User: The target is aspartate 1-decarboxylase.

Target sequence: MQRTLLGGKIHRATVTQADLHYVGSITIDKTLMDAADLVEGEQVQVVDIDNGARLVTYAIEGPAGSGVIGINGAAARLISVGDLVIIMSFKQVDEAERADYVPCVAHVNERNELVEIGSDPSQPVPGSEDQISSKVLVH

Starting nanobody, numbered sequentially along the chain: QVQLQESGGGLVQPGGSLRLSCAASGSISDIYFLGWYRQAPGKQREPVAISLDASRIIYAEPVKGRFTISRDNAQNKVYLQMNSLKPEDTAVYYCWLLERKTSESSWGQGTQVTVSS

Modelled complex:
């Protein structure tokens, strides 16, 4: 039996580009893709924190270290430059592997620079302070 | 909770090399993530090199090609080889790990690296 579990997550990234005229996809800084265990072409779900929009698309690699989060195509009608988003992938995990399975969660600052890697869903992100809110607190 | 102690920091000239070592109080063979962070004066702490597993290692862009993370599970140590050091690498370097079962982070107390002529 397989279960669909969170694979990777980029938590609270800032959208840097949105363009209706590009082919539907999301362009993601390659460093962030690597940190969240995402590969080019992988299906991702994007949730816009600022307006609640939710969409499914696929990831395209952007330049490593650029901080790019580009919303391409029709999704640009839902998600604006400057919005905070959560980008997630999901993996099929065999029940026998589930006990040792842990997702990759990338936390970024306001410039989309990687500040911490952790695991979700066991570690909720605390409140609004940048230094604390961009990190997973474990007690 | 695993306790971590860094060593190997110091003063080095630009272009020089240092090897940081991190000793863990317990086995690191079952740790989910481990690596090195750094914090320069007046800046936020940032990841430098993170080992997600044996084959997946994330390096910060400024250090790619110059720094190499490694581990010795038998001795419970994590290393950071730093080559071609630059003044902008000056920071306190922290050893870090994330325990698999608890999802708890453990941090060392830090070791100072200073790169200056």
């Amino acid at each position: 039996m397989q279960r669909t579990l969170l694979g990777g997550k980029i938590h609270r990234a800032t959208v840097t580009q949105a363009d209706l005229h590009y082919v539907g996809s999301i362009t993601i800084d390659k460093t962030l893709m690597d940190a969240a265990d995402l590969v080019e072409g992988e299906q991702v779900q994007v949730v816009d924190i600022d307006n609640g929009a939710r969409l499914v698309t696929y990831a395209i690699e952007g330049p490593a270290g650029s901080g790019v989060i580009g919303i391409n195509g029709a999704a640009a009608r839902l998600i604006s430059v400057g919005d905070l988003v959560i980008i997630m992938s999901f993996k099929q995990v065999d029940e026998a592997e589930r006990a040792d399975y842990v997702p990759c969660v990338a936390h970024v600052n306001e410039r989309n620079e990687l500040v911490e890697i952790g695991s979700d869903p066991s570690q909720p992100v605390p409140g609004s302070e940048d230094q604390i809110s961009s990190k997973v607190l474990v007690h | 909770q695993v306790q971590l102690q860094e060593s190997g920091g110091g003063l080095v000239q630009p272009g020089g090399s240092l090897r940081l070592s991190c000793a863990a109080s317990g086995s690191i063979s079952d740790i989910y993530f481990l690596g090195w962070y750094r914090q320069a004066p007046g800046k936020q702490r940032e990841p430098v090199a993170i080992s997600l597993d044996a084959s997946r290692i994330i390096y910060a862009e400024p250090v790619k090609g110059r720094f190499t993370i490694s581990r010795d599970n038998a001795q419970n140590k994590v290393y950071l080889q730093m080559n071609s050091l630059k003044p902008e690498d000056t920071a306190v370097y922290y050893c870090w790990l994330l325990e698999r079962k608890t999802s708890e982070s453990s941090w060392g107390q830090g070791t100072q690296v200073t790169v200056s002529s």

Reply: All structures and binding outcomes here are computational estimates, and none has been measured.

User: The first round pairs E104Q and S105P in CDR3. Glu104 has no steady contact, and Ser105 just grazes the target's Glu116. What happens?

Reply: The pair is predicted to weaken binding severely, so the starting design remains the baseline. No reliable binding arrangement emerges. Proline restricts the backbone and may distort CDR3, but its effect cannot be separated from the loss of the charge at 104.

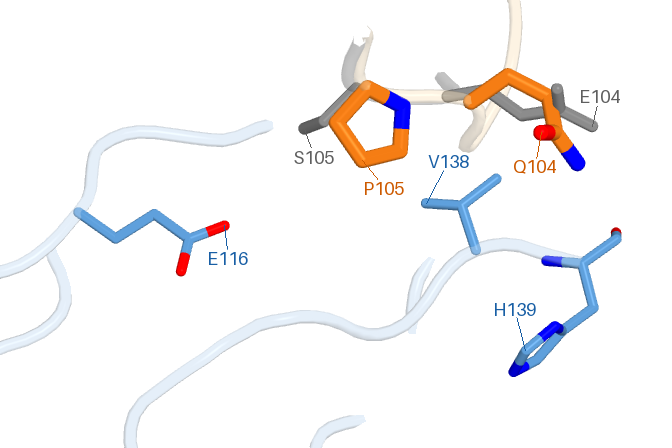
E104Q and S105P laid onto the earlier design's pose near target Glu116, with old side chains gray, new ones orange and target residues blue. Throughout, dashed lines are the polar contacts of just the one model drawn; some don't hold up in repeat predictions, and the text doesn't count them.

User: In CDR1, Tyr32 rests against the target's Val102 and hydrogen-bonds to its backbone. What does Y32D do?

Reply: Predicted affinity is lower, and the mutation is dropped. The variant's placement is uncertain. Aspartate is short and charged, so it probably cannot cover a nonpolar valine as the ring does.

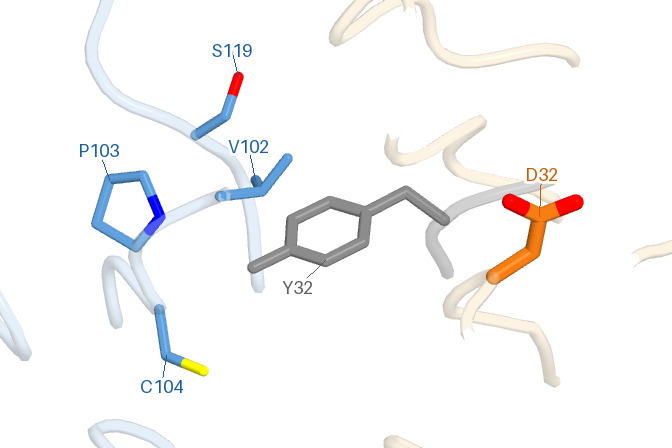
Y32D with target Val102, Pro103 and Cys104.

User: Leu98 in CDR3 lies against the target's Gly118. How does L98Y fare?

Reply: It is predicted to impair binding greatly, and leucine stays. The complex cannot be modelled with confidence. Touching a glycine means sitting close to the target's backbone, where there may be too little room for a rigid ring.

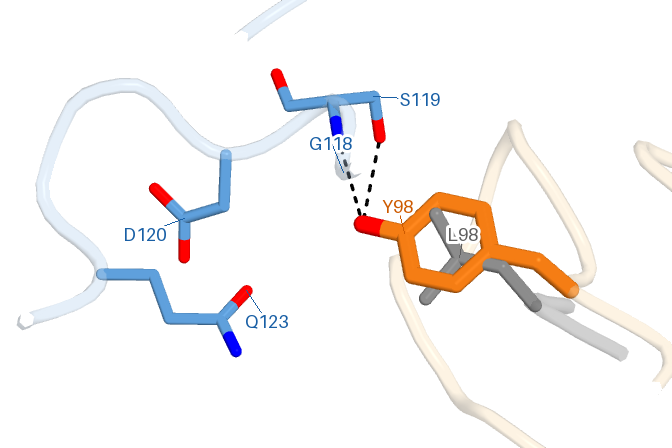
L98Y with target Gly118, Ser119 and Asp120.

User: And L98G, at that same contact with the target's Gly118?

Reply: Predicted affinity falls sharply here too, leaving the baseline unchanged. Again there is no dependable model. Glycine removes the side chain and loosens the backbone, so the two results suggest that this position needs filling by something of about leucine's size.

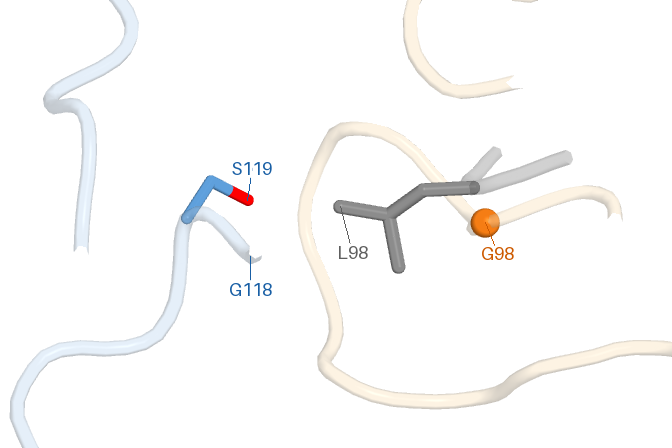
L98G with target Gly118 and Ser119.

User: Ser103 in CDR3 hydrogen-bonds to the target's Ser119. What comes of S103V?

Reply: The mutation is predicted to diminish binding and is not kept. Valine touches Ser119 but cannot hydrogen-bond through its side chain. The binder's Tyr32 also loses its bond to the target's Val102 backbone. Those polar losses seem to outweigh the gains: binder Phe33 reaches target Val102 and Ser119, and binder Arg100 forms a salt bridge with target Asp100.

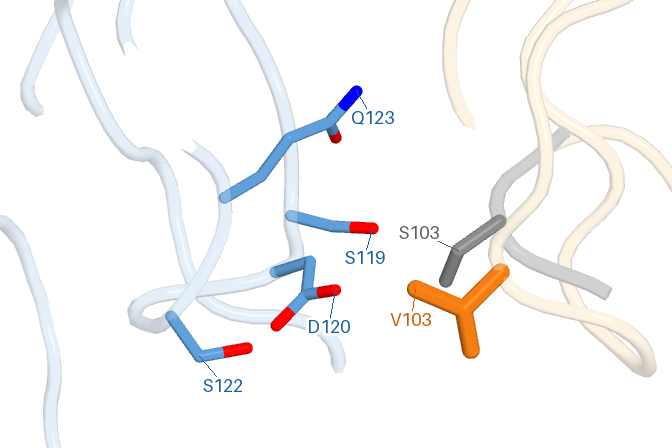
S103V with target Ser119 and Asp120.

User: What about S103H with S105K? Ser103 has that bond to the target's Ser119, while Ser105 only brushes the target's Glu116.

Reply: Together they are predicted to improve binding, and this design becomes the baseline. His103 contacts the target's Val102, while Lys105 lies along Glu116 and forms a salt bridge with it. A long, positive side chain plausibly suits an acidic partner that serine hardly reaches, though the gain belongs to the pair.

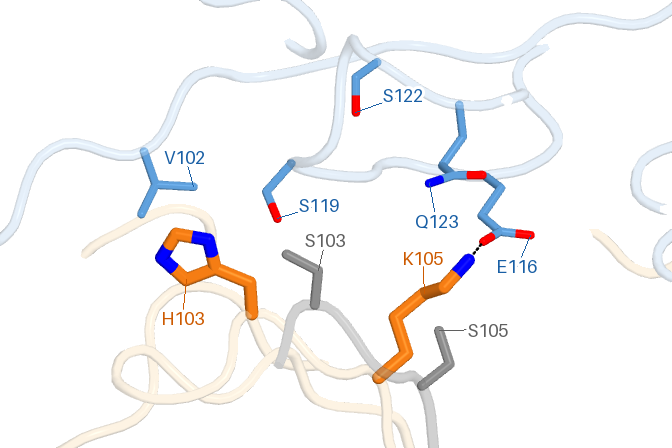
S103H and S105K with target Val102, Glu116 and Ser119.

User: Phe33 in CDR1 covers the target's Cys104 and Ile117. What is the result of F33H?

Reply: Predicted affinity is lower, so phenylalanine is retained. Histidine keeps only a faint contact with Cys104 and leaves Ile117, although binder Arg56 settles against target Asp37. The smaller, more polar ring is probably a poor match for this hydrophobic patch on the target's strands.

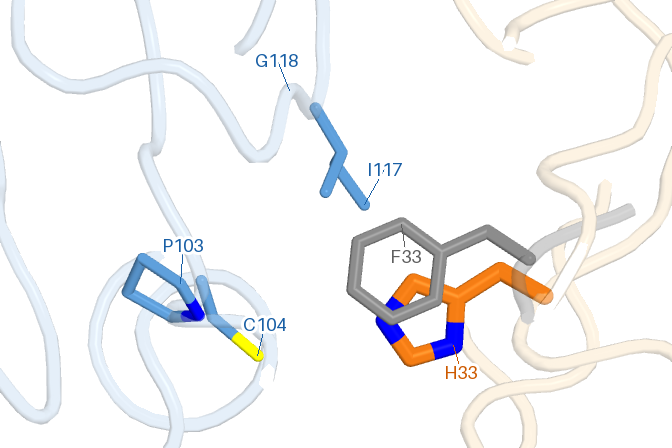
F33H with target Cys104 and Ile117.

User: Ile58 in CDR2 sits against Asp34 and Ala35 in a target helix. How does I58Y turn out?

Reply: It is predicted to weaken binding substantially and is set aside. No trustworthy complex is obtained. A compact, branched side chain may fit against this helix where a long aromatic one cannot.

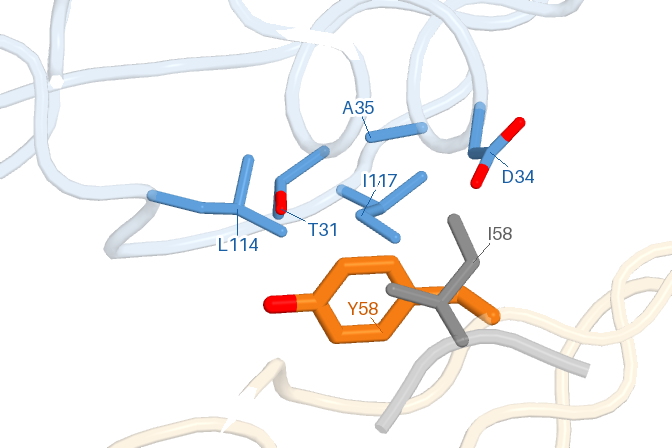
I58Y with target Thr31, Asp34 and Ala35.

User: Trp96, at the base of CDR3, makes only a glancing contact with the target's Ile117. What does W96V change?

Reply: Predicted affinity is far lower, and the baseline holds. The variant has no clear docking position. So small a contact does not explain the loss; the large ring may instead support the nanobody's own binding surface.

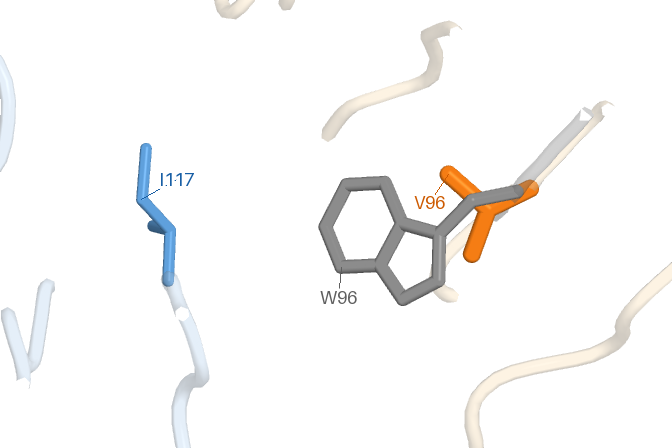
W96V with target Ile117.

User: The baseline's His103 touches the target's Val102. What happens with H103V, with Lys105 present?

Reply: This is predicted to diminish binding greatly, so histidine stays. Valine contacts the target's Ser119 instead, and the framework's Gln44 loses touch with target Val115. Valine now trails both serine and histidine here, which suggests that the position favors a side chain able to hydrogen-bond.

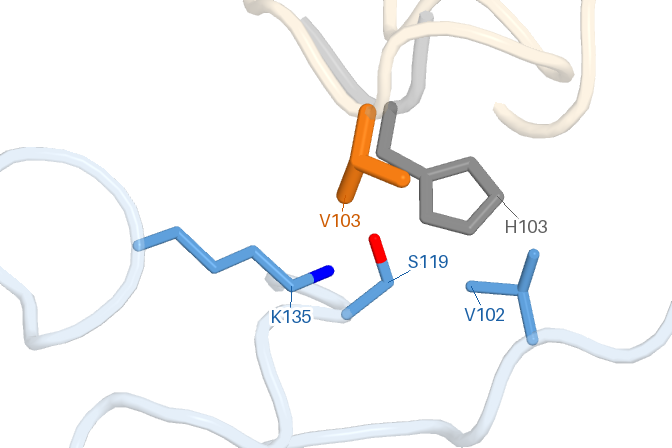
H103V with target Val102 and Ser119.

User: The next round combines F33T and L98Y. Phe33 contacts the target's Cys104 and Ile117, and in this baseline Leu98 meets the target's Ser119. What is the outcome?

Reply: The combination is predicted to impair binding heavily, and neither mutation is carried forward. Its position on the target is unresolved. L98Y alone already causes a large predicted loss in the starting design, so threonine's share is unknown, but shrinking residue 33 evidently does not rescue the tyrosine.

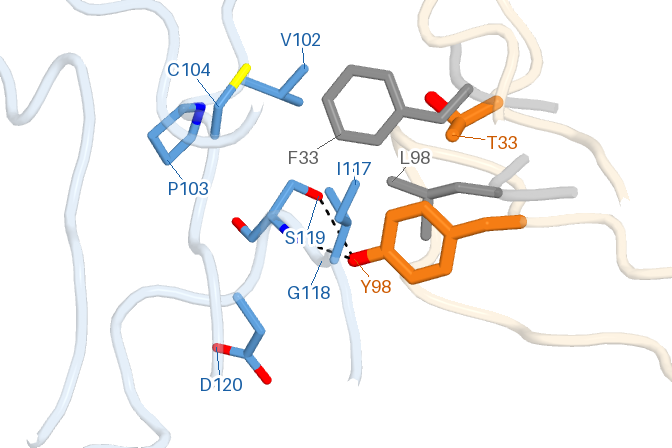
F33T and L98Y with target Cys104, Ile117, Gly118 and Ser119.

User: Tyr32 still touches the target's Val102 and bonds to its backbone. How does Y32I compare?

Reply: Predicted affinity drops, and tyrosine is kept. Isoleucine preserves the contact with Val102 but not the hydrogen bond. Binder Arg56 gains contact with target Asp37, while binder Gln44 leaves target Val115. Taken with Y32D, this suggests that neither a nonpolar nor a small charged side chain replaces tyrosine's combination of ring and hydroxyl.

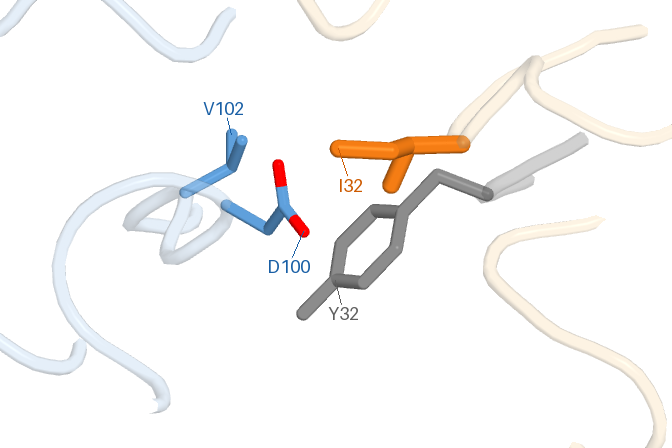
Y32I with target Asp100 and Val102.

User: Leu52 in CDR2 leans on the target's Ile117. What about L52Y?

Reply: It is predicted to weaken binding drastically, so the baseline stands. The modelling gives no convincing complex. Tyrosine's added length or its polar hydroxyl may be hard to accommodate beside the nonpolar Ile117.

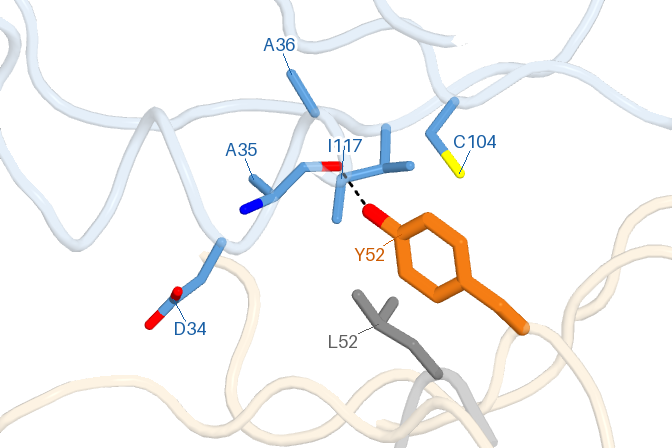
L52Y with target Ala35, Cys104 and Ile117.

User: Back at Phe33, over the target's Cys104 and Ile117, what does F33W do?

Reply: It is predicted to strengthen binding and joins the baseline. Tryptophan spans the target's Val102, Cys104, Gly118 and Ser119. In the binder, Arg56 gains contact with target Asp37 and a hydrogen bond to the Asp34 backbone, and Ile58 reaches target Ile117. Meanwhile, Tyr32 and Leu52 lose close contact with target Val102 and Ile117, respectively. The broader ring probably covers this patch more fully, consistent with the poorer result for histidine.

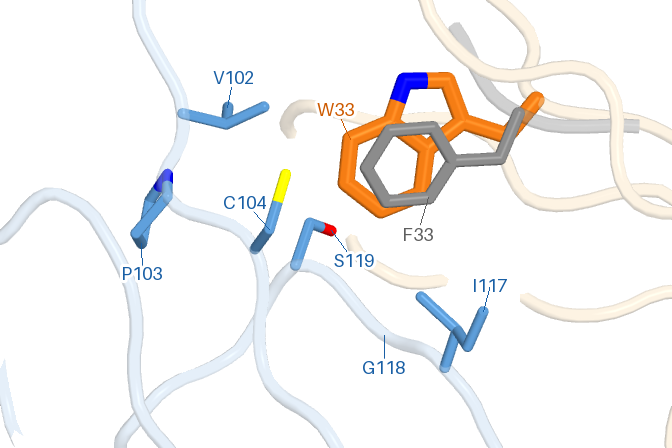
F33W with target Val102, Cys104, Ile117, Gly118 and Ser119.

User: In this baseline, His103 hydrogen-bonds to the target's Ser119 and touches both it and Asp120. How does H103D fare?

Reply: The mutation is predicted to boost binding, making this the new baseline. Asp103 hydrogen-bonds to the Ser119 backbone and touches Asp120, despite their like charges. Binder Trp33 picks up target Ile117 as Ile58 releases it, and the salt bridge to target Asp100 passes from binder Lys101 to Arg100. A short hydrogen-bond acceptor may suit this loop well enough to offset the repulsion, though the surrounding shifts could also contribute.

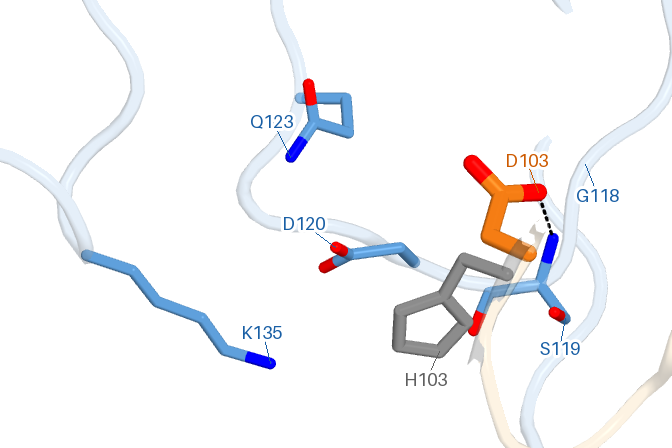
H103D with target Gly118, Ser119 and Asp120.

User: Leu52 now only skims the target's Ala35 and Ile117. What comes of L52F?

Reply: Predicted affinity is essentially unchanged, so leucine stays. Phenylalanine contacts the target's Cys104 and Ile117. Binder Trp96 also meets Ile117, and binder Arg56 bonds to the target's Ala35 backbone. These gains seem to be cancelled as binder Ile50 leaves Ile117 and Arg100 loses its salt bridge. Tolerance of this ring hints that the hydroxyl is the difficulty in L52Y, although the baselines differ.

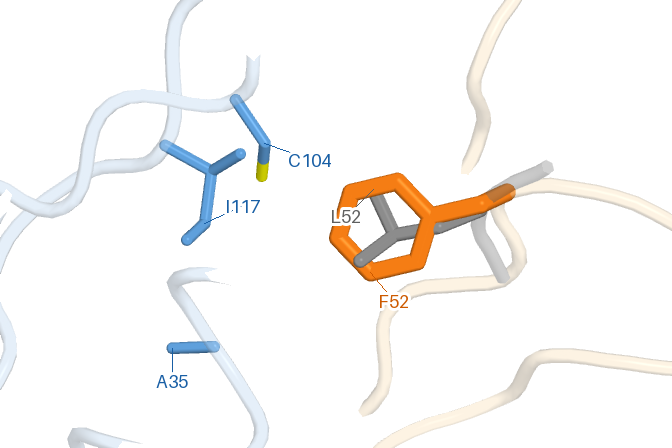
L52F with target Ala35, Cys104 and Ile117.

User: In CDR3, Leu98 contacts the target's Gly118, and Lys101 hydrogen-bonds to the target's Ala99 backbone. What do L98A and K101Y do together?

Reply: Predicted affinity is much lower, and both are discarded. Ala98 has no lasting contact. Tyr101 hydrogen-bonds to the target's Asp100 and touches it and Val102, while binder Arg100 loses its salt bridge. Binder Asp103 adds contacts along target Gly118 to Asp120. Losing leucine's bulk is a plausible cause, given L98G, but neither mutation is tested alone.

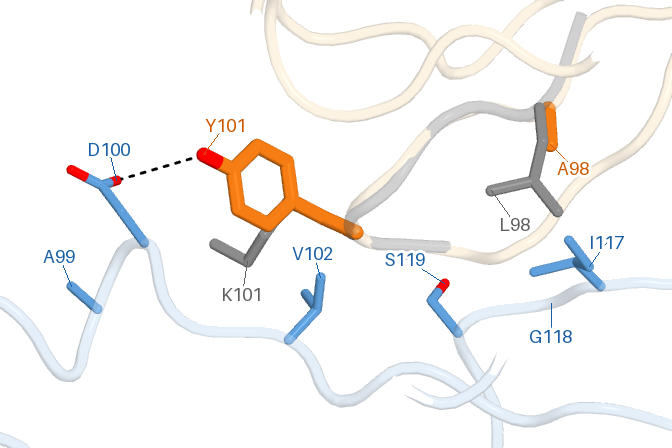
L98A and K101Y with target Ala99, Asp100, Val102 and Gly118.

User: The binder's Arg100 forms a salt bridge with the target's Asp100 and bonds to its backbone. It also touches target Val102, and its own backbone bonds to target Ser119. What happens with R100F?

Reply: It is predicted to impair binding, and arginine is retained. Phenylalanine preserves the Val102 contact and the bond to Ser119 but loses both links to Asp100. Binder Leu98 also leaves target Gly118. Although binder Lys101 takes over the salt bridge and Glu61 reaches target Gly65, these apparently cannot replace arginine's combined charge and hydrogen bonding.

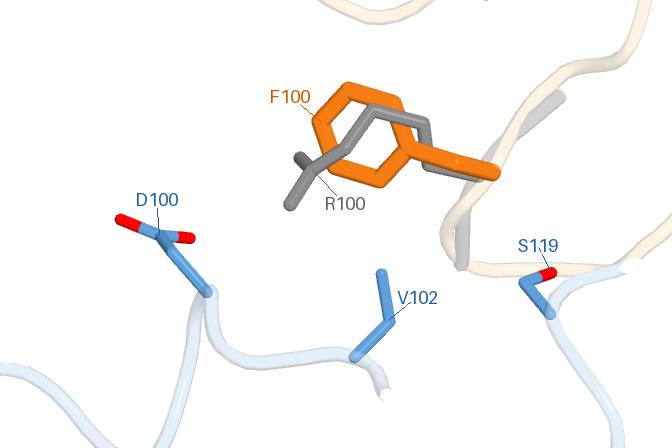
R100F with target Asp100, Val102 and Ser119.

User: Which design is best overall?

Reply: The baseline established by H103D, which differs from the start by F33W, S103D and S105K. Its predicted affinity is far higher than the starting design's, and its interface is modelled with confidence.

Its sequence is: QVQLQESGGGLVQPGGSLRLSCAASGSISDIYWLGWYRQAPGKQREPVAISLDASRIIYAEPVKGRFTISRDNAQNKVYLQMNSLKPEDTAVYYCWLLERKTDEKSWGQGTQVTVSS

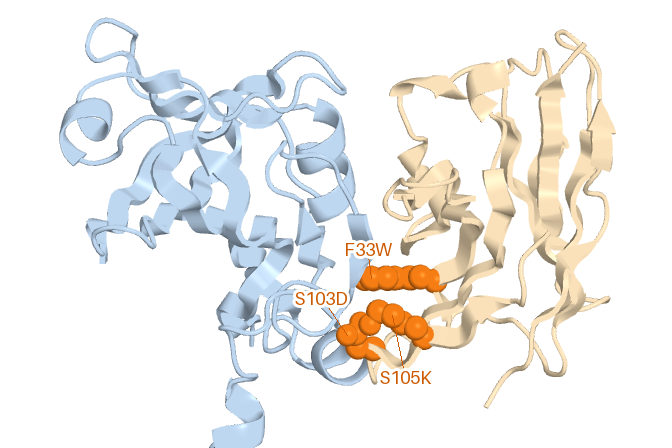
The whole final complex, with the target pale blue, the binder pale orange and side chains that differ from the start as orange spheres.

User: What does this target want from a binder?

Reply: The predictions favor a broad aromatic ring at binder position 33, with tryptophan covering the target's Val102, Cys104 and Ile117 through Ser119. Around it, they favor medium-sized hydrophobic residues: Leu98 against target Gly118, and Ile58 against target Asp34 and Ala35. Position 52 accepts leucine or phenylalanine, while Tyr32 and Trp96 are worth keeping despite little direct contact in the final model.

The acidic surroundings appear to suit positive side chains, with binder Arg100, Lys105 and Arg56 pairing with target Asp100, Glu116 and Asp37, respectively. Only Arg100 is tested by a single mutation. Position 103 favors a polar residue, with aspartate the best tried, bonding to the target's Ser119 backbone. Framework residues Tyr37, Gln44 and Pro47 add untested contacts along target Leu114 to Glu116.

The predictions argue against tyrosine at 52, 58 or 98, against shrinking 33, 96 or 98, and against valine at 103 or phenylalanine at 100. The paired mutations E104Q with S105P, and L98A with K101Y, are also best avoided.